Side-chain changes in a minibinder against a universal stress protein

A site made of a strand edge and the helices beside it poses two chemical problems: backbone groups need hydrogen-bond partners, and nonpolar side chains need cover that does not push those partners apart. The target here, a nucleotide-binding universal stress UspA family protein from Microbacteriaceae, presented such a site to a 90-residue minibinder. Nothing was measured in the laboratory; the structures were predicted, and every effect was judged from the computed interface.

Target sequence: MNPDPDPTRVLVGVDGSASSVEALRYADGVSKALGRPLEVITTWVSPMSGGYYSRGEWPPEDDAQAAQRDAIATVFGDTPPPRLSARVVPGPAASTLIEESKTAGMLVLGSRGHGGFAGMMLGSVSSACAHHAHCPVLIVRGPAPDGAAASISAQQDAG

Starting binder: EEEEDEEEIFEKILKLLKKEFKNDPEFAKEFFDISVEREDDGGYSILVPFGGGDAVLLFFPYRSIDKSPDEAVAAIAAVLKAALKFREER

Predicted starting complex, target first:
Amino acid sequence: MNPDPDPTRVLVGVDGSASSVEALRYADGVSKALGRPLEVITTWVSPMSGGYYSRGEWPPEDDAQAAQRDAIATVFGDTPPPRLSARVVPGPAASTLIEESKTAGMLVLGSRGHGGFAGMMLGSVSSACAHHAHCPVLIVRGPAPDGAAASISAQQDAG
Amino acid sequence: EEEEDEEEIFEKILKLLKKEFKNDPEFAKEFFDISVEREDDGGYSILVPFGGGDAVLLFFPYRSIDKSPDEAVAAIAAVLKAALKFREER
Repeated sequence: MNPDPDPTRVLVGVDGSASSVEALRYADGVSKALGRPLEVITTWVSPMSGGYYSRGEWPPEDDAQAAQRDAIATVFGDTPPPRLSARVVPGPAASTLIEESKTAGMLVLGSRGHGGFAGMMLGSVSSACAHHAHCPVLIVRGPAPDGAAASISAQQDAG
Repeated sequence: EEEEDEEEIFEKILKLLKKEFKNDPEFAKEFFDISVEREDDGGYSILVPFGGGDAVLLFFPYRSIDKSPDEAVAAIAAVLKAALKFREER
């Protein structure tokens, strides 16, 4: 892997949600139009201390890789563009994407993710990136959520 | 001053869109609703609606402003070009 990322790259956050797949479609178009590399980033988090979120299932990293692979296949089929690269990165989505934005020309995100899995990450993640990223942030509104409003996920952040 | 920044960005966006899509009579209808807002932290946000209820929202956070208005406008044009191509393929 090249350790010196192109600071003009179009960076897209993908978690496998329909919203993030639409974000990838737009990121590809932007990357092509600007003549810039396209990088797909999917984040994963280890279970919290003593957590069991990955117990009895694929490791969180493997789940992230599968979701990323599926999203790329959904958009590109068997022929992803040569300018596309993909990484699976450990860490919370918002702080990871904000850090990555320091060496990117644009960050592309869906407006929201999955409710329980990625809804708060991409809902609050999109807001955090919009305010704190070090590059322009494109929020792509994907297909309408299935009946559930994003506000349901937002109110779940028990503090 | 904040009004001037918004109008200046909007005019640059329209100029680039006209150049990119000069033979597309639908571009003004599709992109006339582009709105630009100055954010409280000194950055900008740009809403670009499309037909069918789709939209994109482009934020230029304060920390990204050094990347010049020209680069911001180029990014917007690239986004709109991608969106028009995506809609065309439907």

In the starting model, the binder's third strand paired with the target through backbone hydrogen bonds, Ala55 to Arg141, Leu57 to Ile139 and Phe59 to Val137. Its third helix lay against the target helix running through Arg25 to Leu34. Each trial altered the template, meaning the best design up to that point, and all mutations refer to the binder.

1. A75D altered a third-helix alanine that grazed the target's Met106. The calculation favored it, and it entered the template. Asp75 had no steady target contact, but elsewhere the binder's Val79 reached Met106 and Asp54 reached the target's Gly142, while a few other contacts lapsed. The benefit may have come indirectly, from a change in how the binder settled.

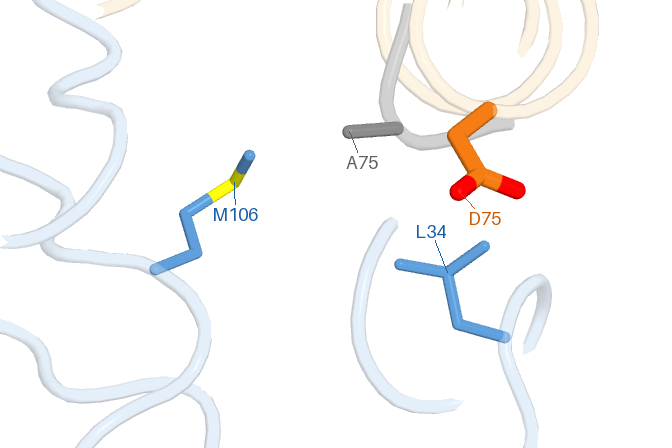
A75D near the target's Leu34 and Met106, with the old side chain gray, the new one orange and target residues blue. Only one of the repeated predictions is pictured each time, with dashes for its possible hydrogen bonds; the discussion ignores those that don't recur across predictions.

2. L47N replaced a second-strand leucine with no stable target contact. Predicted affinity was essentially unchanged, and the template stood. Asn47 likewise stayed off the target, which probably explains the indifference, although the binder's Asp54 lost touch with Gly142.

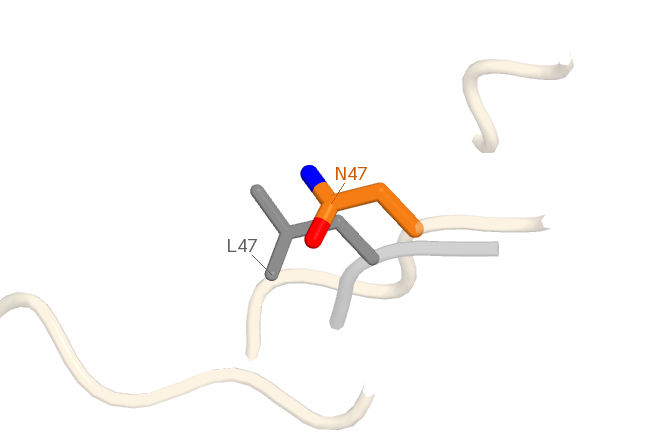
L47N, with no target residue close enough to be drawn.

3. A82Y enlarged a third-helix residue that rested on the target's Val30. The modelled interaction got weaker, and the mutation was discarded. Tyr82 lay against Gly29 and the pose shifted, separating the binder's Val56 from Tyr26 and Asp54 from Gly142. The ring was probably too large for the space between the helices.

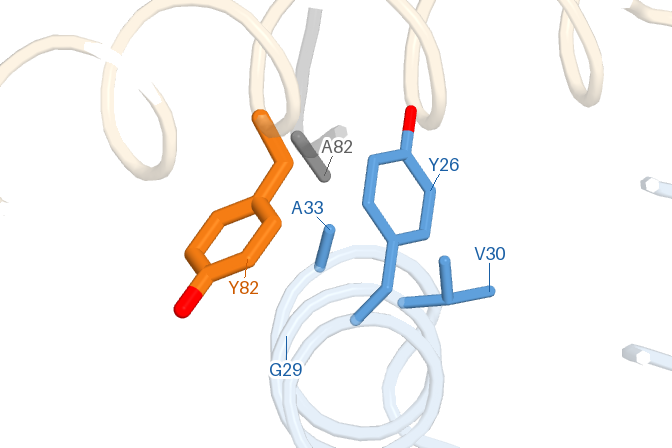
A82Y with the target's Tyr26, Gly29, Val30 and Ala33.

4. G53N and V79Y were made together. Gly53, in the third strand, had a backbone hydrogen bond to the target's Arg141, and Val79 contacted Val30, Met106 and Leu138. The calculation showed no preference, so neither was kept. Asn53 preserved the bond, while Tyr79 met the target's Leu34, Gly105 and Met106 and hydrogen-bonded to Arg36. The binder's Ala55, however, lost its pairing with Arg141, so gains and losses may have cancelled.

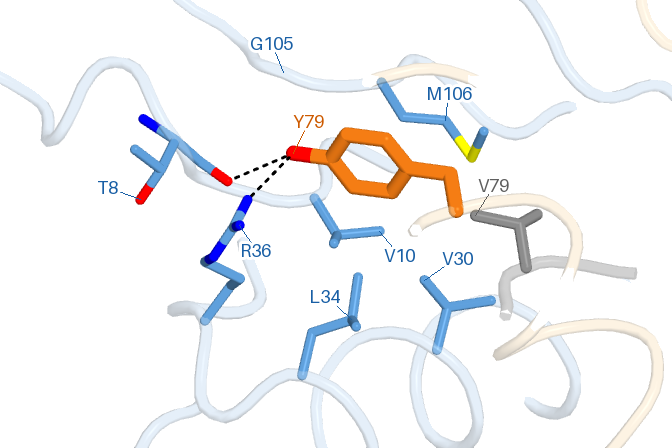
V79Y among target residues including Val30, Leu34, Arg36 and Met106.

5. D54L came with R87M. Asp54, in the third strand, lay against the target's Gly142 and Pro143, and Arg87, in the third helix, against Tyr26. The pair was disfavored by the calculation and dropped. The complex could not be modelled with confidence, leaving no new contacts to interpret. Both mutations exchanged a charge for a nonpolar group, and either could have been responsible.

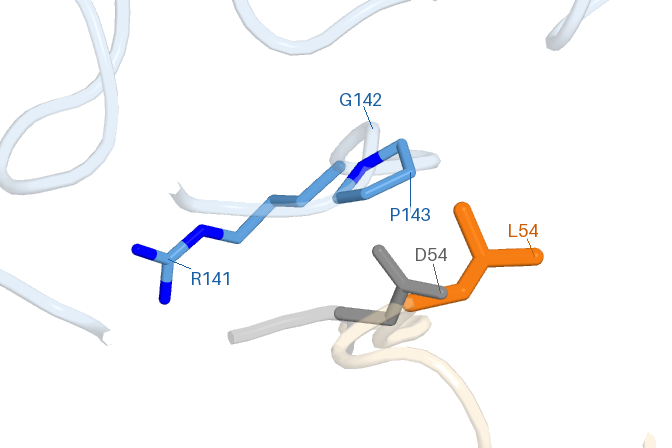
D54L beside the target's Arg141, Gly142 and Pro143.

6. F60M and A78S changed a third-strand residue resting on the target's Pro136 and a third-helix residue brushing Leu34. The modelled interaction held level, and the template was retained. Met60 still covered Pro136, and Ser78 remained marginal at Leu34. A flexible nonpolar chain could apparently stand in for the ring on this proline.

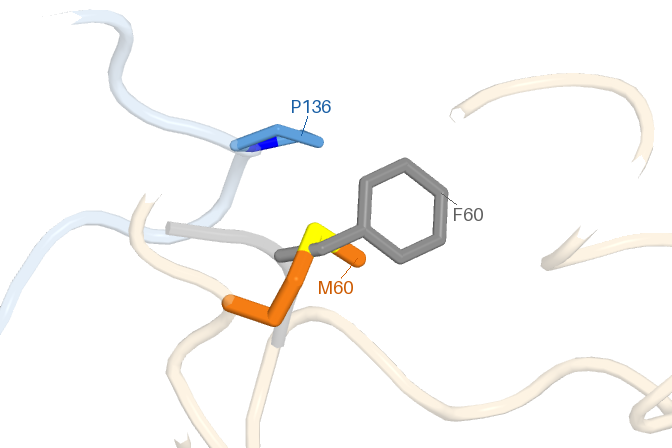
F60M next to the target's Pro136.

7. V79T introduced a hydroxyl into the valine that contacted the target's Val30, Met106 and Leu138. It was expected neither to help nor to hurt, and was set aside. Of those partners, Thr79 kept only Met106. Threonine has nearly the size and branching of valine, which may have sufficed to support the helix.

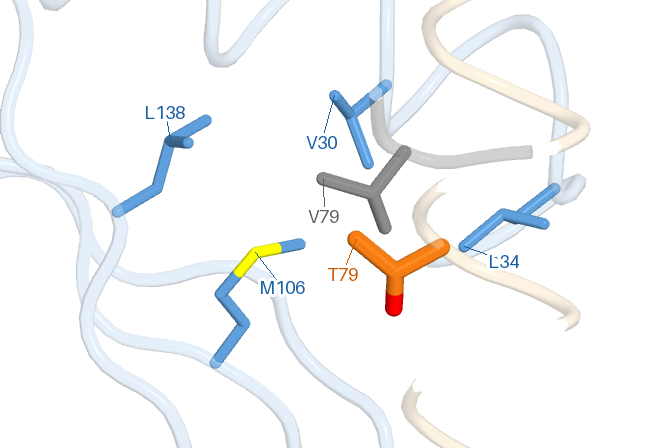
V79T with the target's Val30, Leu34, Met106 and Leu138.

8. F86V shortened a third-helix side chain that lay on the target's Gly29. Predicted affinity increased, and the mutation was carried forward. Val86 sat against Arg25 and Tyr26, suggesting that a compact nonpolar group fitted this helix surface better than a ring. The binder's Arg90 also came close to the like-charged Arg25.

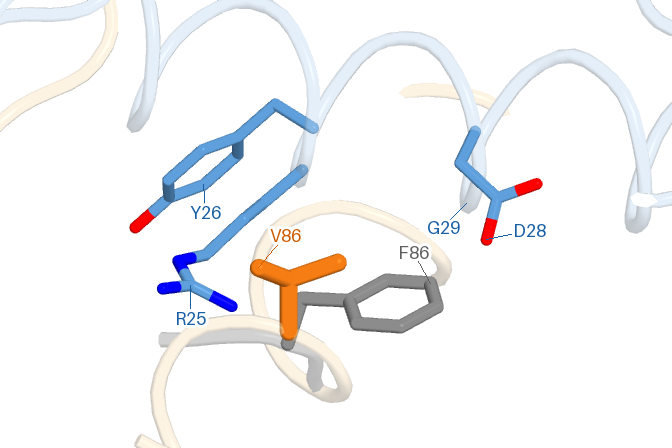
F86V with the target's Arg25, Tyr26, Asp28 and Gly29.

9. P61T replaced the loop proline following the third strand, which lightly touched the target's Ala133 and Cys135. No real change in affinity was predicted, and proline stayed. Thr61 made no lasting target contact, implying that those light touches had contributed little in this template.

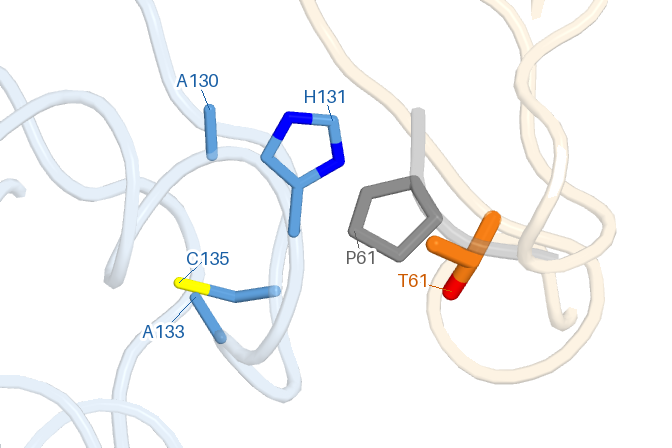
P61T near the target's Ala130, His131, Ala133 and Cys135.

10. A78R placed a long, charged side chain where alanine skimmed the target's Leu34. The calculation was indifferent, and the template did not change. Arg78 made fuller contact with Leu34, presumably through its aliphatic stem. Together with the earlier serine, this suggested a tolerant position at the rim of the interface.

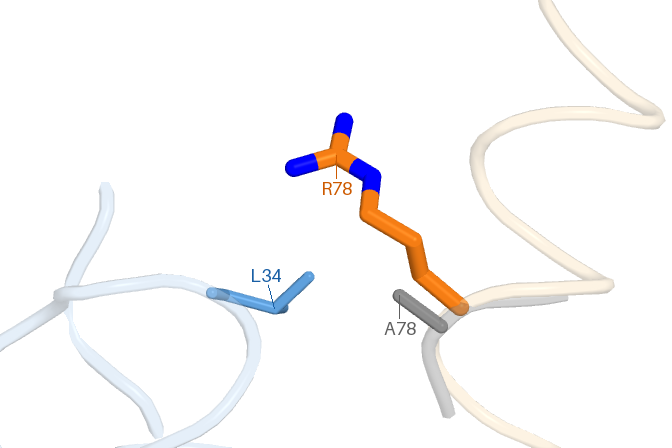
A78R beside the target's Leu34.

11. S64Q and R90Y were introduced together. Ser64, in a loop, had no steady target partner. The terminal Arg90 formed a salt bridge with the target's Glu22 but also lay against the positively charged Arg25. The modelled interaction got much stronger, and both joined the template. Tyr90 rested on Arg25, Gln64 brushed Ala133 and His134, and the binder's Pro61 and Ile65 gained contact with Pro136. Replacing a repelling charge with a ring suited to arginine's flat guanidinium group may have outweighed the lost salt bridge. Better seating of the loop was also plausible, and neither mutation was tested alone.

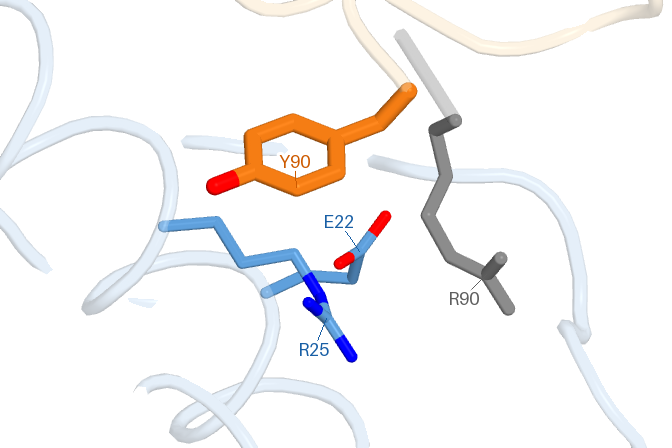
R90Y with the target's Glu22 and Arg25.

12. V79A trimmed the valine, which now contacted the target's Met106 and Leu138. Predicted affinity decreased sharply, so valine was kept. Ala79 touched Val30 and Met106, and the binder's Asp75 formed a salt bridge with Arg36, but its Val56 came away from Tyr26 and Val140. Threonine and tyrosine had also given up Leu138, without penalty, in an earlier template. The likelier cause was therefore too little bulk, letting the helix move and disturb the strand's packing.

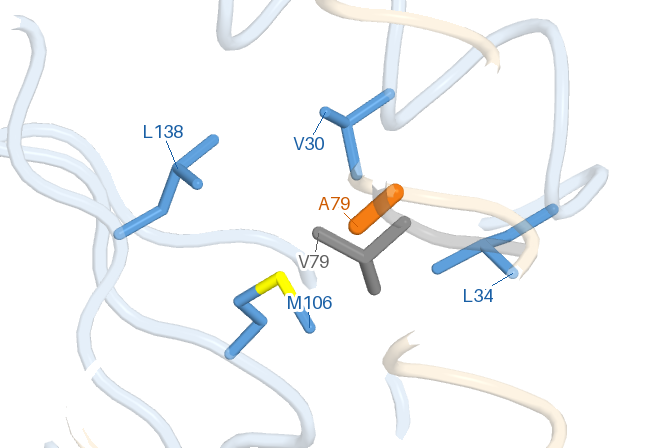
V79A with the target's Val30, Leu34, Met106 and Leu138.

13. F50A removed a second-strand ring that leaned on the target's Tyr26. The modelled interaction stayed about as strong, and the mutation was not adopted. Ala50 had no steady target contact, and the binder's Asp54 and Val56 lost Pro143 and Val140, respectively. Other binder residues also covered Tyr26, perhaps making the ring dispensable.

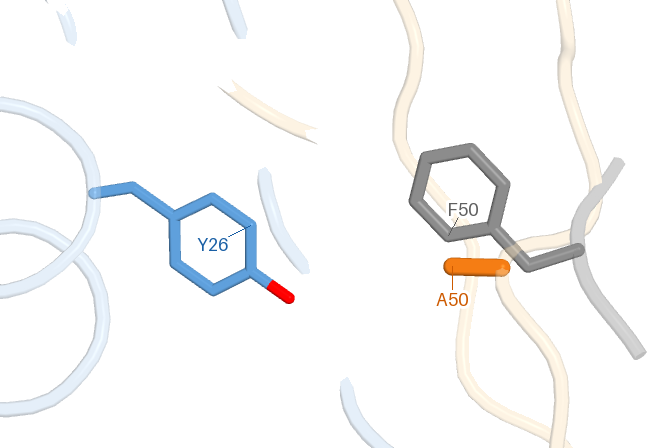
F50A near the target's Tyr26.

14. E7M accompanied L57T. Glu7, in the first helix, made no stable target contact, whereas Leu57 paired through its backbone with the target's Ile139. The combination was expected to hurt and was rejected. Thr57 kept the hydrogen bond, and Met7 stayed off the target. The binder's Asp54 lost Gly142, but that had also happened in neutral trials, so the contacts did not explain the result or single out either mutation.

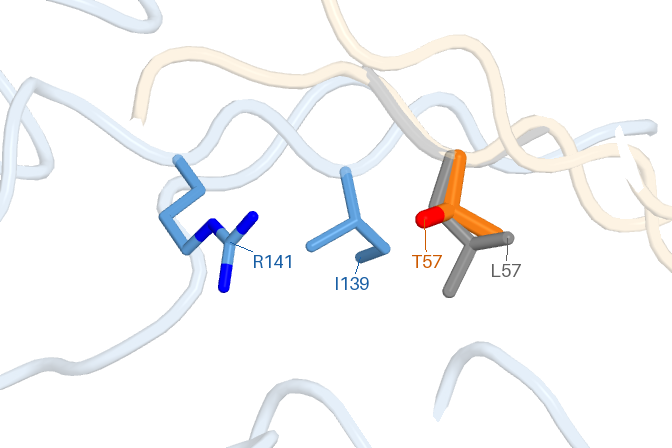
L57T with the target's Ile139 and Arg141.

15. A83S added a hydroxyl to a third-helix alanine lying on the target's Tyr26. Predicted affinity hardly moved, and the template remained. Ser83 held the same contact, and the binder's Ala55 gained packing against Arg141. Serine was probably small enough to fit the same space.

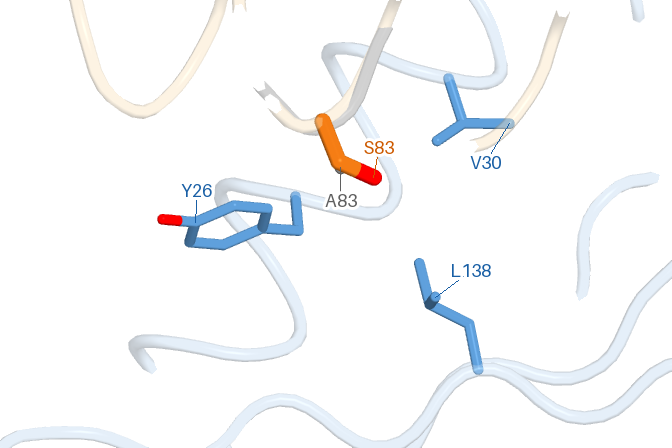
A83S with the target's Tyr26, Val30 and Leu138.

The best design overall was the template from trial 11, carrying S64Q, A75D, F86V and R90Y. The calculation favored it strongly over the start, and its interface was predicted with confidence.

Final binder: EEEEDEEEIFEKILKLLKKEFKNDPEFAKEFFDISVEREDDGGYSILVPFGGGDAVLLFFPYRQIDKSPDEAVADIAAVLKAALKVREEY

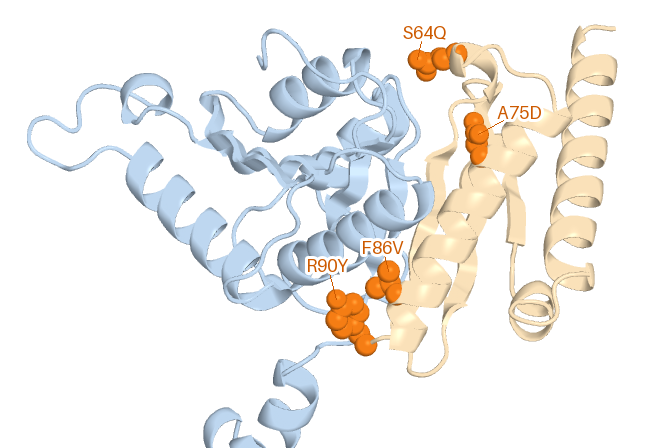
The final complex, with the target pale blue, the binder pale orange and side chains that differ from the start as orange spheres.

For this target, the predictions favored a binder whose residues 55, 57 and 59 paired through the backbone with Arg141, Ile139 and Val137. Nonpolar side chains flanked that pairing: the binder's Val56 and Leu58 on Leu138, Phe59 on Leu122, Ala130 and Ile139, and Phe60, Pro61 and Ile65 on Pro136. Along the binder's helix, the models preferred at least valine-sized bulk at 79, a small residue at 82 and compact valine at 86, with alanine or serine fitting at 83. Aspartate at 75 was favored without a direct contact, and tyrosine at 90, facing the target's Arg25, was favored jointly with glutamine at 64. Positions 47, 50, 60, 61 and 78 tolerated the substitutions tried. The calculations argued against alanine at 79, tyrosine at 82 and the pairs D54L with R87M and E7M with L57T, and more tentatively against a positive charge beside Arg25.